The target is a TfoX family protein from Neisseriales.

Target sequence: MSRDNGFKEYILNDVLVHLGNIRARAMFSGYGIYWHDAFVALIAEGELYAKANADLKVKYSALGCHPFSYAKSDGKITEMNYMSVDEASLEDPRMIKARFEEALDVALQAPKKPSRKINKKPKLK

Starting binder: SRNLSEEERERREAILLPKVIEEAKKYGINNEKPIKILFEGEYKNGKFTAEQLQAIENLQEKLSAKQMDALWDILEKYAKQ

Here is the predicted structure of the unmutated complex.
């Protein structure tokens, strides 16, 4: 599949290089990013988006970031729980790590459906 | 991104998707509906959709990291056919 490997390699090798346990998987026309085996970010159309709950969306909208959106067939825009990552964060290892820690917290706090015996961690406030 | 003919979409659903589902079962992955959603993403413009992101998140709640990797390998294998 044709994908923009250049941006993915920039993200993995330059932006995220100091984070351990980062993996990218090709997904459709982009990439999903796992940190500590949780899906925390995606690369789509030349941008990096990090998982964000409602509070983080407010925080990052105030900084000029935008949500990952998808237009449905009826023309309505569906806003996903992922926010673009600002250029300052891409250039600062401490900022990008903090951004990914927020995304990881969101991913680990997501509601889970009842299931059989799977690995289950306690949820904290 | 690719737009496939109706005949090619039918082949992928009738012939390839059952093979994807059967291979996934070899790894203990029995979540047919989210597998179908992810497999269909390959021939629906190849972009992330809300439905596909939800399917990924639902699978991650139930599958190990090794199972997720195996599933992505299977999906990639059949996307080329």
């Amino acid at each position: 599949m044709s994908r923009d490997n250049g941006f993915k390699e920039y993200i993995l090798n330059d932006v995220l290089v100091h984070l351990g346990n980062i993996r990218a998987r090709a997904m459709f026309s982009g990439y999903g990013i796992y940190w500590h085996d949780a899906f925390v970010a995606l690369i789509a159309e030349g941008e990096l988006y990090a998982k964000a709950n409602a509070d983080l969306k407010v925080k990052y909208s105030a900084l000029g970031c935008h949500p990952f959106s998808y237009a449905k067939s009826d023309g309505k825009i569906t806003e996903m729980n992922y926010m673009s990552v600002d250029e300052a964060s891409l250039e600062d290892p401490r900022m990008i790590k903090a951004r990914f820690e927020e995304a990881l917290d969101v991913a680990l706090q997501a509601p889970k459906k009842p299931s059989r015996k799977i690995n289950k961690k306690p949820k904290l406030k | 991104s690719r737009n496939l003919s109706e005949e090619e979409r039918e082949r992928r659903e009738a012939i390839l998707l059952p093979k994807v589902i059967e291979e996934a079962k070899k790894y203990g992955i029995n979540n047919e509906k989210p597998i179908k959603i992810l497999f269909e993403g390959e021939y629906k413009n190849g972009k992330f959709t809300a439905e596909q992101l939800q399917a990924i998140e639902n699978l991650q709640e139930k599958l190990s990291a090794k199972q997720m990797d195996a599933l992505w390998d299977i999906l990639e294998k059949y996307a080329k056919q």

All structures and binding outcomes here are computed predictions, untested by experiment.

## Mutant 1

Q52E, Q60F and A65R are predicted to impair binding severely. The binder cannot be placed reliably, leaving only the old helix contacts as clues. F60 cannot keep the hydrogen bond to target Y34, and E52 would put a negative charge against target F28.

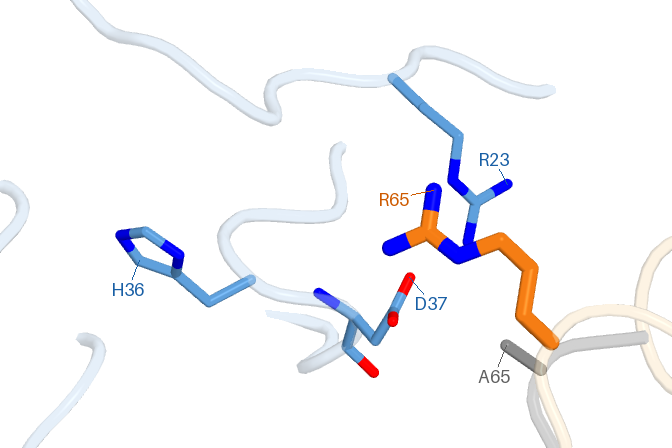
A65R laid onto the earlier pose near target R23, H36 and D37, with the old side chain gray, the new one orange and target residues blue. Each close-up shows one of several predicted models, with close polar atoms joined by dashes; the text counts only contacts that most of the models share.

## Mutant 2

With E57S, E61P and D73H, predicted affinity is far lower, and no dependable complex emerges. The edits remove the acids that form salt bridges with target K51 and R25. Proline may also distort binder helix 3 where E61 meets target K112.

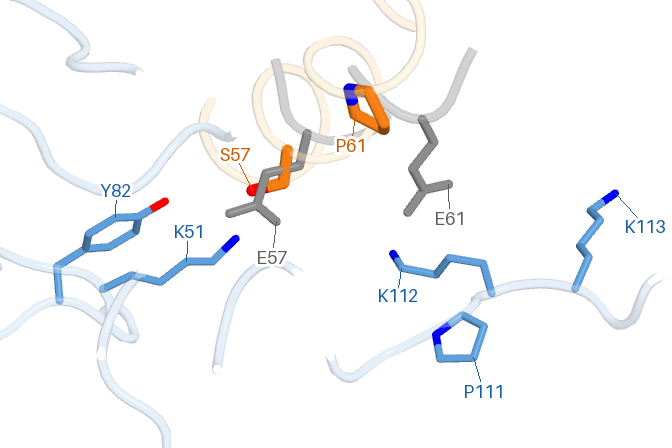
E57S and E61P with target K51, Y82 and K112.

## Mutant 3

Q60N is predicted to improve binding greatly, making this the best design so far. The shorter amide in helix 3 keeps its hydrogen bond to target Y34 but draws back from target F39. Elsewhere, binder E42 gains a hydrogen bond to the backbone of target F28, while binder I56 and N45 meet target F28 and S29, respectively. The shortening may let the binder settle closer to that loop.

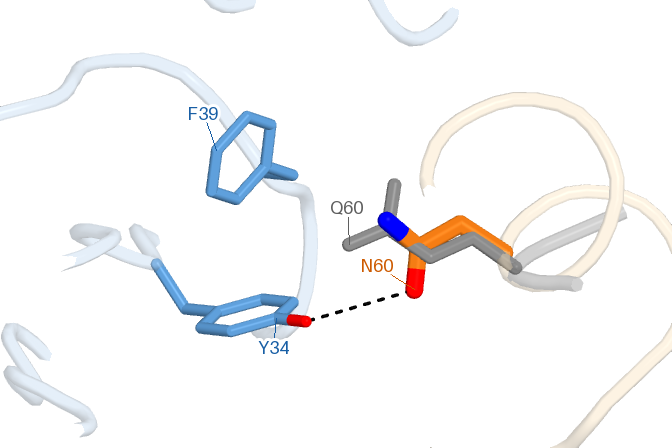
Q60N with target Y34 and F39.

## Mutant 4

K36E and I56V decrease predicted affinity and are dropped. Binder position 36 has no lasting target contact in either form. V56 keeps target F28 and F39 and adds M27, but the binder's loop loses packing against target S29, Y31 and E45, which may outweigh that gain.

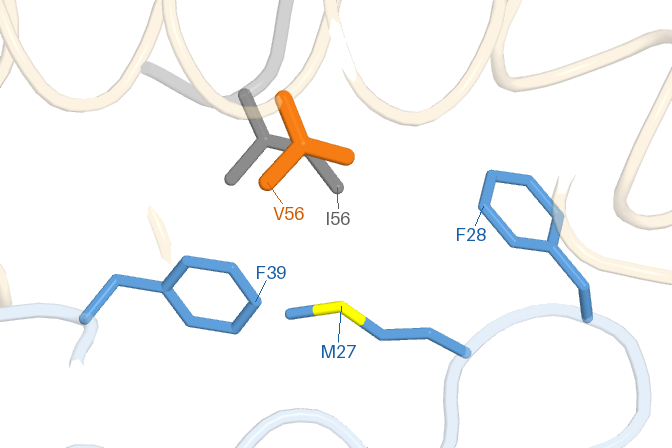
I56V with target M27, F28 and F39.

## Mutant 5

The predicted effect of K47R, A50P and Q52R is positive, and all are carried forward. R47 retains the salt bridge to target E45, and R52 still lies against target F28. P50 extends alanine's contact with target M80 to Y70 and T78. Proline often suits the start of a helix, as here in helix 3, though its contribution is not isolated.

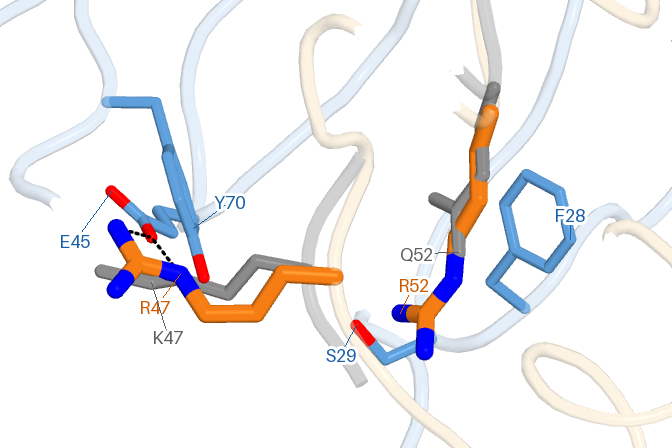
K47R and Q52R with target F28, S29, E45 and Y70.

## Mutant 6

The mutant with L38Q, R47T and I56E is expected to be a much weaker binder, and its placement is uncertain. Binder L38 and I56 both cover target F28, whose ring probably makes a poor partner for polar replacements. T47 also lacks the charge to pair with target E45.

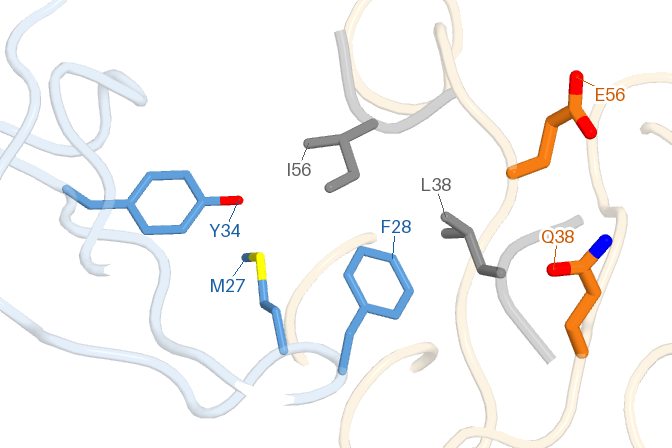
L38Q and I56E laid onto the earlier pose, with target M27, F28 and Y34.

## Mutant 7

R47K, M68Q and E76R leave predicted affinity about level, so the best design so far stands. K47 rests against target Y70 instead of pairing with E45, and Q68 stays peripheral. In helix 4, R76 replaces the salt bridge to target R25 with a hydrogen bond to the backbone of target A26. Gains and losses may cancel.

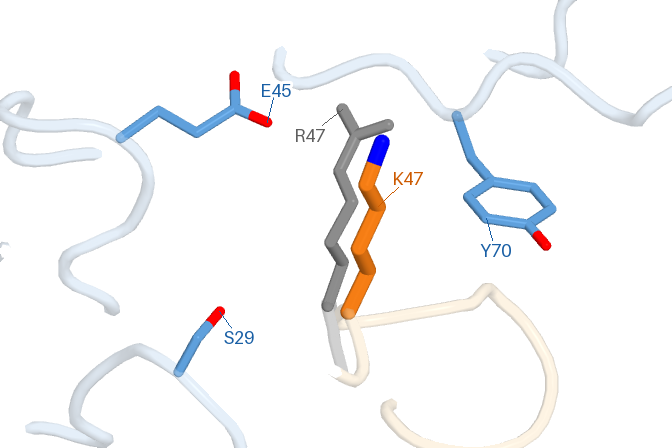
R47K with target S29, E45 and Y70.

## Mutant 8

Predicted affinity decreases sharply with G41S and G46N. Both new side chains touch target F28, and the binder loop keeps its hydrogen bonds to target S29. However, binder E42 loses both its packing and its hydrogen bond with F28. The added atoms may crowd this spot, or the backbone may need glycine's flexibility.

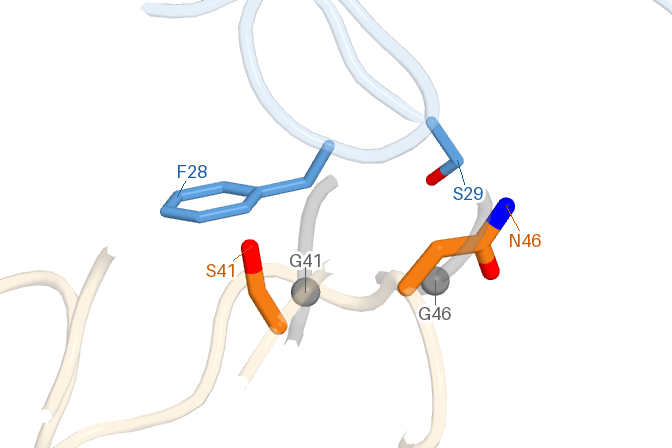
G46N and G41S with target F28 and S29.

## Mutant 9

R52N, N60I and A65N have a strongly negative predicted effect. N52 scarcely reaches target F28, I60 cannot hydrogen-bond to target Y34, and N65 leaves target D37. The binder shifts, taking its L38 and I56 off F28 and bringing its R2 near the like-charged target R3. The damage appears to spread beyond the edited sites.

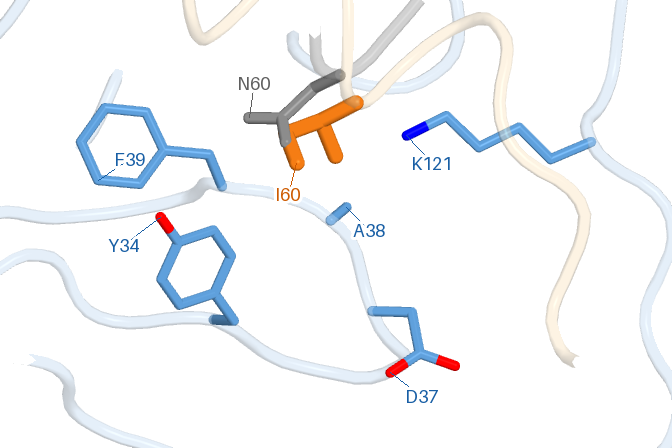
N60I with target Y34, D37 and F39.

## Mutant 10

E42L and A65E are predicted to impair binding. At the end of helix 2, L42 still touches target F28 but can neither bond to its backbone nor pair with target R3. In helix 4, E65 gains a salt bridge to target R23, perhaps offset by repulsion from nearby target D37.

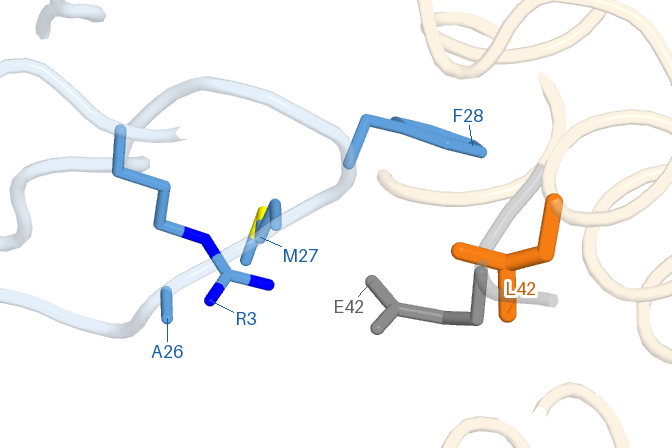
E42L with target R3, A26, M27 and F28.

## Mutant 11

With E42Q and R47P, predicted affinity increases, giving a new best design so far. The salt bridges to target R3 and E45 both disappear. Q42 instead meets target M27 and hydrogen-bonds to the backbones of target A26 and F28, plausibly because an amide can donate as well as accept. P47 only grazes the target and may stiffen the binder's loop. Either edit could be responsible.

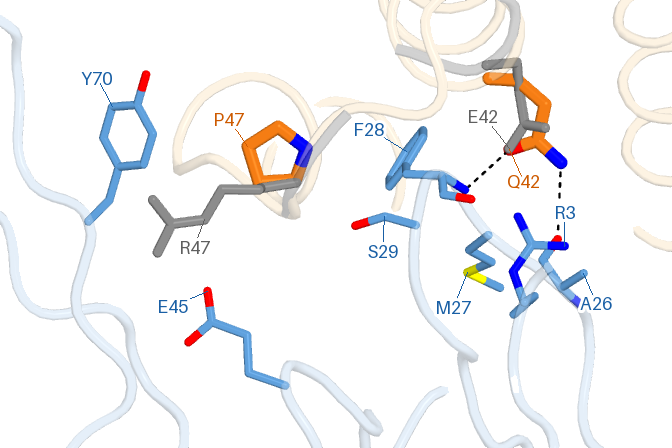
E42Q and R47P with target R3, A26, M27, F28 and E45.

## Mutant 12

Q54V makes essentially no difference to predicted affinity and is not kept. Neither side chain at this helix 3 position engages the target consistently, which probably explains the tolerance.

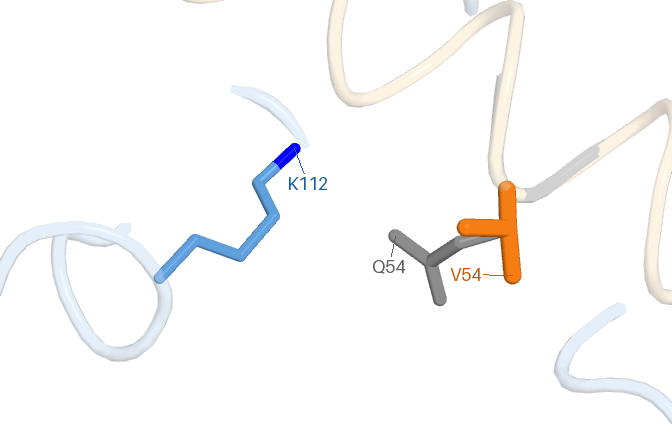
Q54V with target K112.

## Mutant 13

W72D is expected to give a far weaker binder. The tryptophan in helix 4 covers target M27 and F28 and hydrogen-bonds to target Y34, whereas the small, charged aspartate merely brushes target R25. Binder Q42 also loses its contacts, suggesting that the large ring supports the surrounding interface.

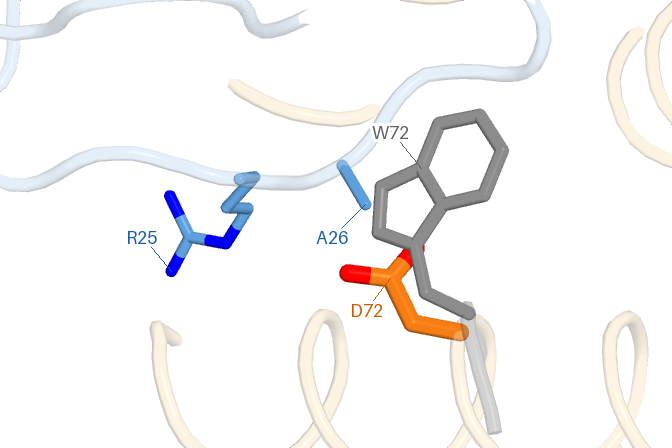
W72D with target R25 and A26, the old binder laid onto the new pose.

## Mutant 14

Predicted affinity is much lower with N31H, R52Y and N60E. Binder position 31 remains out of contact. The other changes look harmless locally, as Y52 adds target M27 and E60 hydrogen-bonds to target Y34. The cost may be indirect: binder L38 leaves target F28, and binder Q42 loses target M27 and its bond to the F28 backbone.

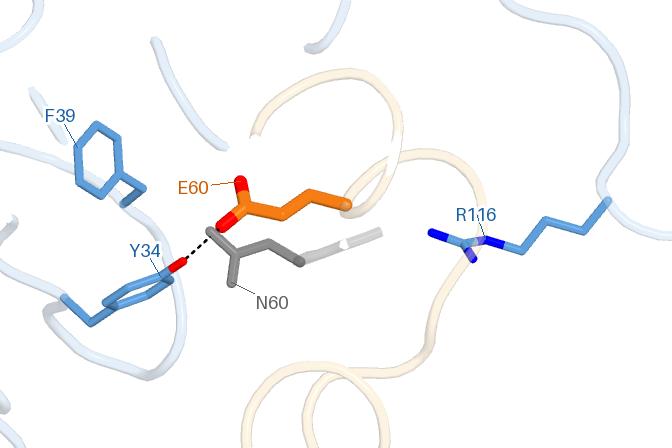
N60E with target Y34, F39 and R116.

## Mutant 15

The predicted effect of M68N is roughly neutral, and methionine stays. Both residues only skim target Y34 from helix 4. Binder N60 gains contacts with target D37 and A38, possibly compensating for hydrogen bonds lost by binder Q42 and W72.

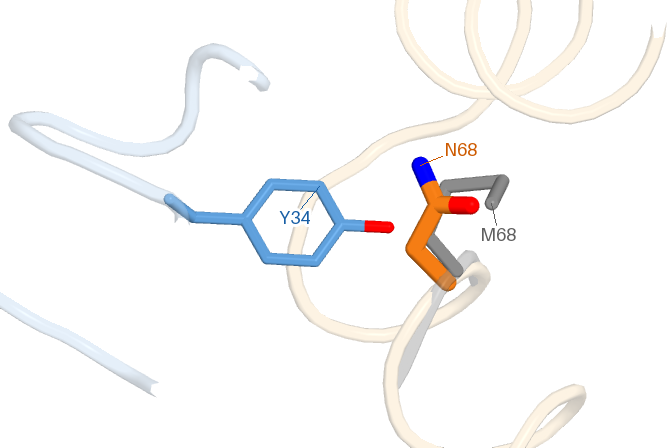
M68N with target Y34.

## Mutant 16

F48M, R52M and E76G lower predicted affinity. Both methionines keep their predecessors' partners, although flexible M48 may fill the patch around target L42 and F68 less well than a ring. G76 gives up the salt bridge to target R25 and may loosen helix 4. Mutant 7 tolerates losing that bridge, so its loss alone is a doubtful explanation.

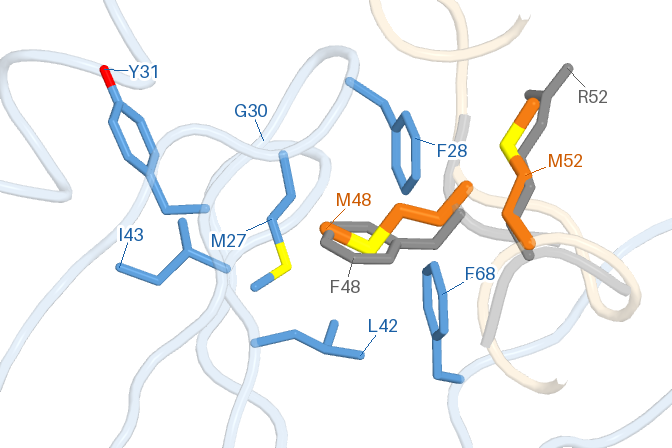
F48M and R52M with target M27, F28, L42 and F68.

## Mutant 17

F48L, Q54E and E61Y are predicted to impair binding greatly. In the binder's loop, L48 retains target F28 and F68 but loses M27, G30, Y31 and L42. E54 reaches target K113, while Y61 trades target K112 for Q109, A110 and P111. An underfilled hydrophobic patch is a plausible cause, though the edits are not separated.

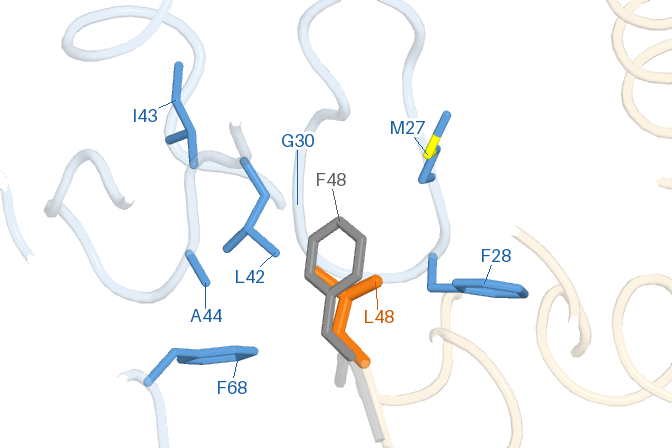
F48L with target M27, F28, G30, L42 and F68.

## Final design

Mutant 11 is the best overall, carrying E42Q, K47P, A50P, Q52R and Q60N relative to the start. Its predicted affinity is far higher than the starting binder's, and its interface is modelled with confidence.

Final sequence: SRNLSEEERERREAILLPKVIEEAKKYGINNEKPIKILFEGQYKNGPFTPERLQAIENLNEKLSAKQMDALWDILEKYAKQ

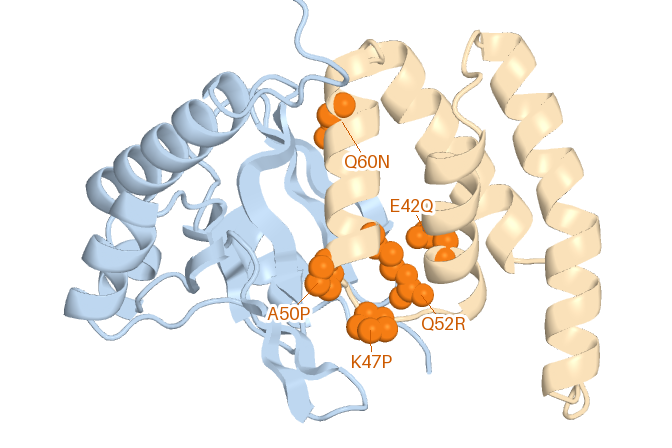
The final complex, with the target pale blue, the binder pale orange and side chains that differ from the start as orange spheres.

## What the target wants

The predictions favor a binder that surrounds target M27 and F28 with hydrophobic side chains, here L38, F48, I56 and W72. The evidence is clearest for W72, while support for the others comes from combined edits. Binder P50 and L53 extend this surface toward target M80.

Amides suit two polar positions on the binder: glutamine at 42 bonds to the target backbone, and asparagine outperforms glutamine at 60, near target Y34. Binder E57 pairs with target K51, D69 with target R23, and D73 and E76 with target R25, though none of these acids is tested alone. Salt bridges from binder positions 42 and 47 appear dispensable, and positions 54 and 68 tolerate the single edits tried.

The predictions argue against small or polar replacements in the hydrophobic cluster, and against replacing binder G41 and G46 together. They also favor protecting the hydrogen bond from binder position 42 to the backbone of target F28, since every mutant seen to lose it has lower predicted affinity.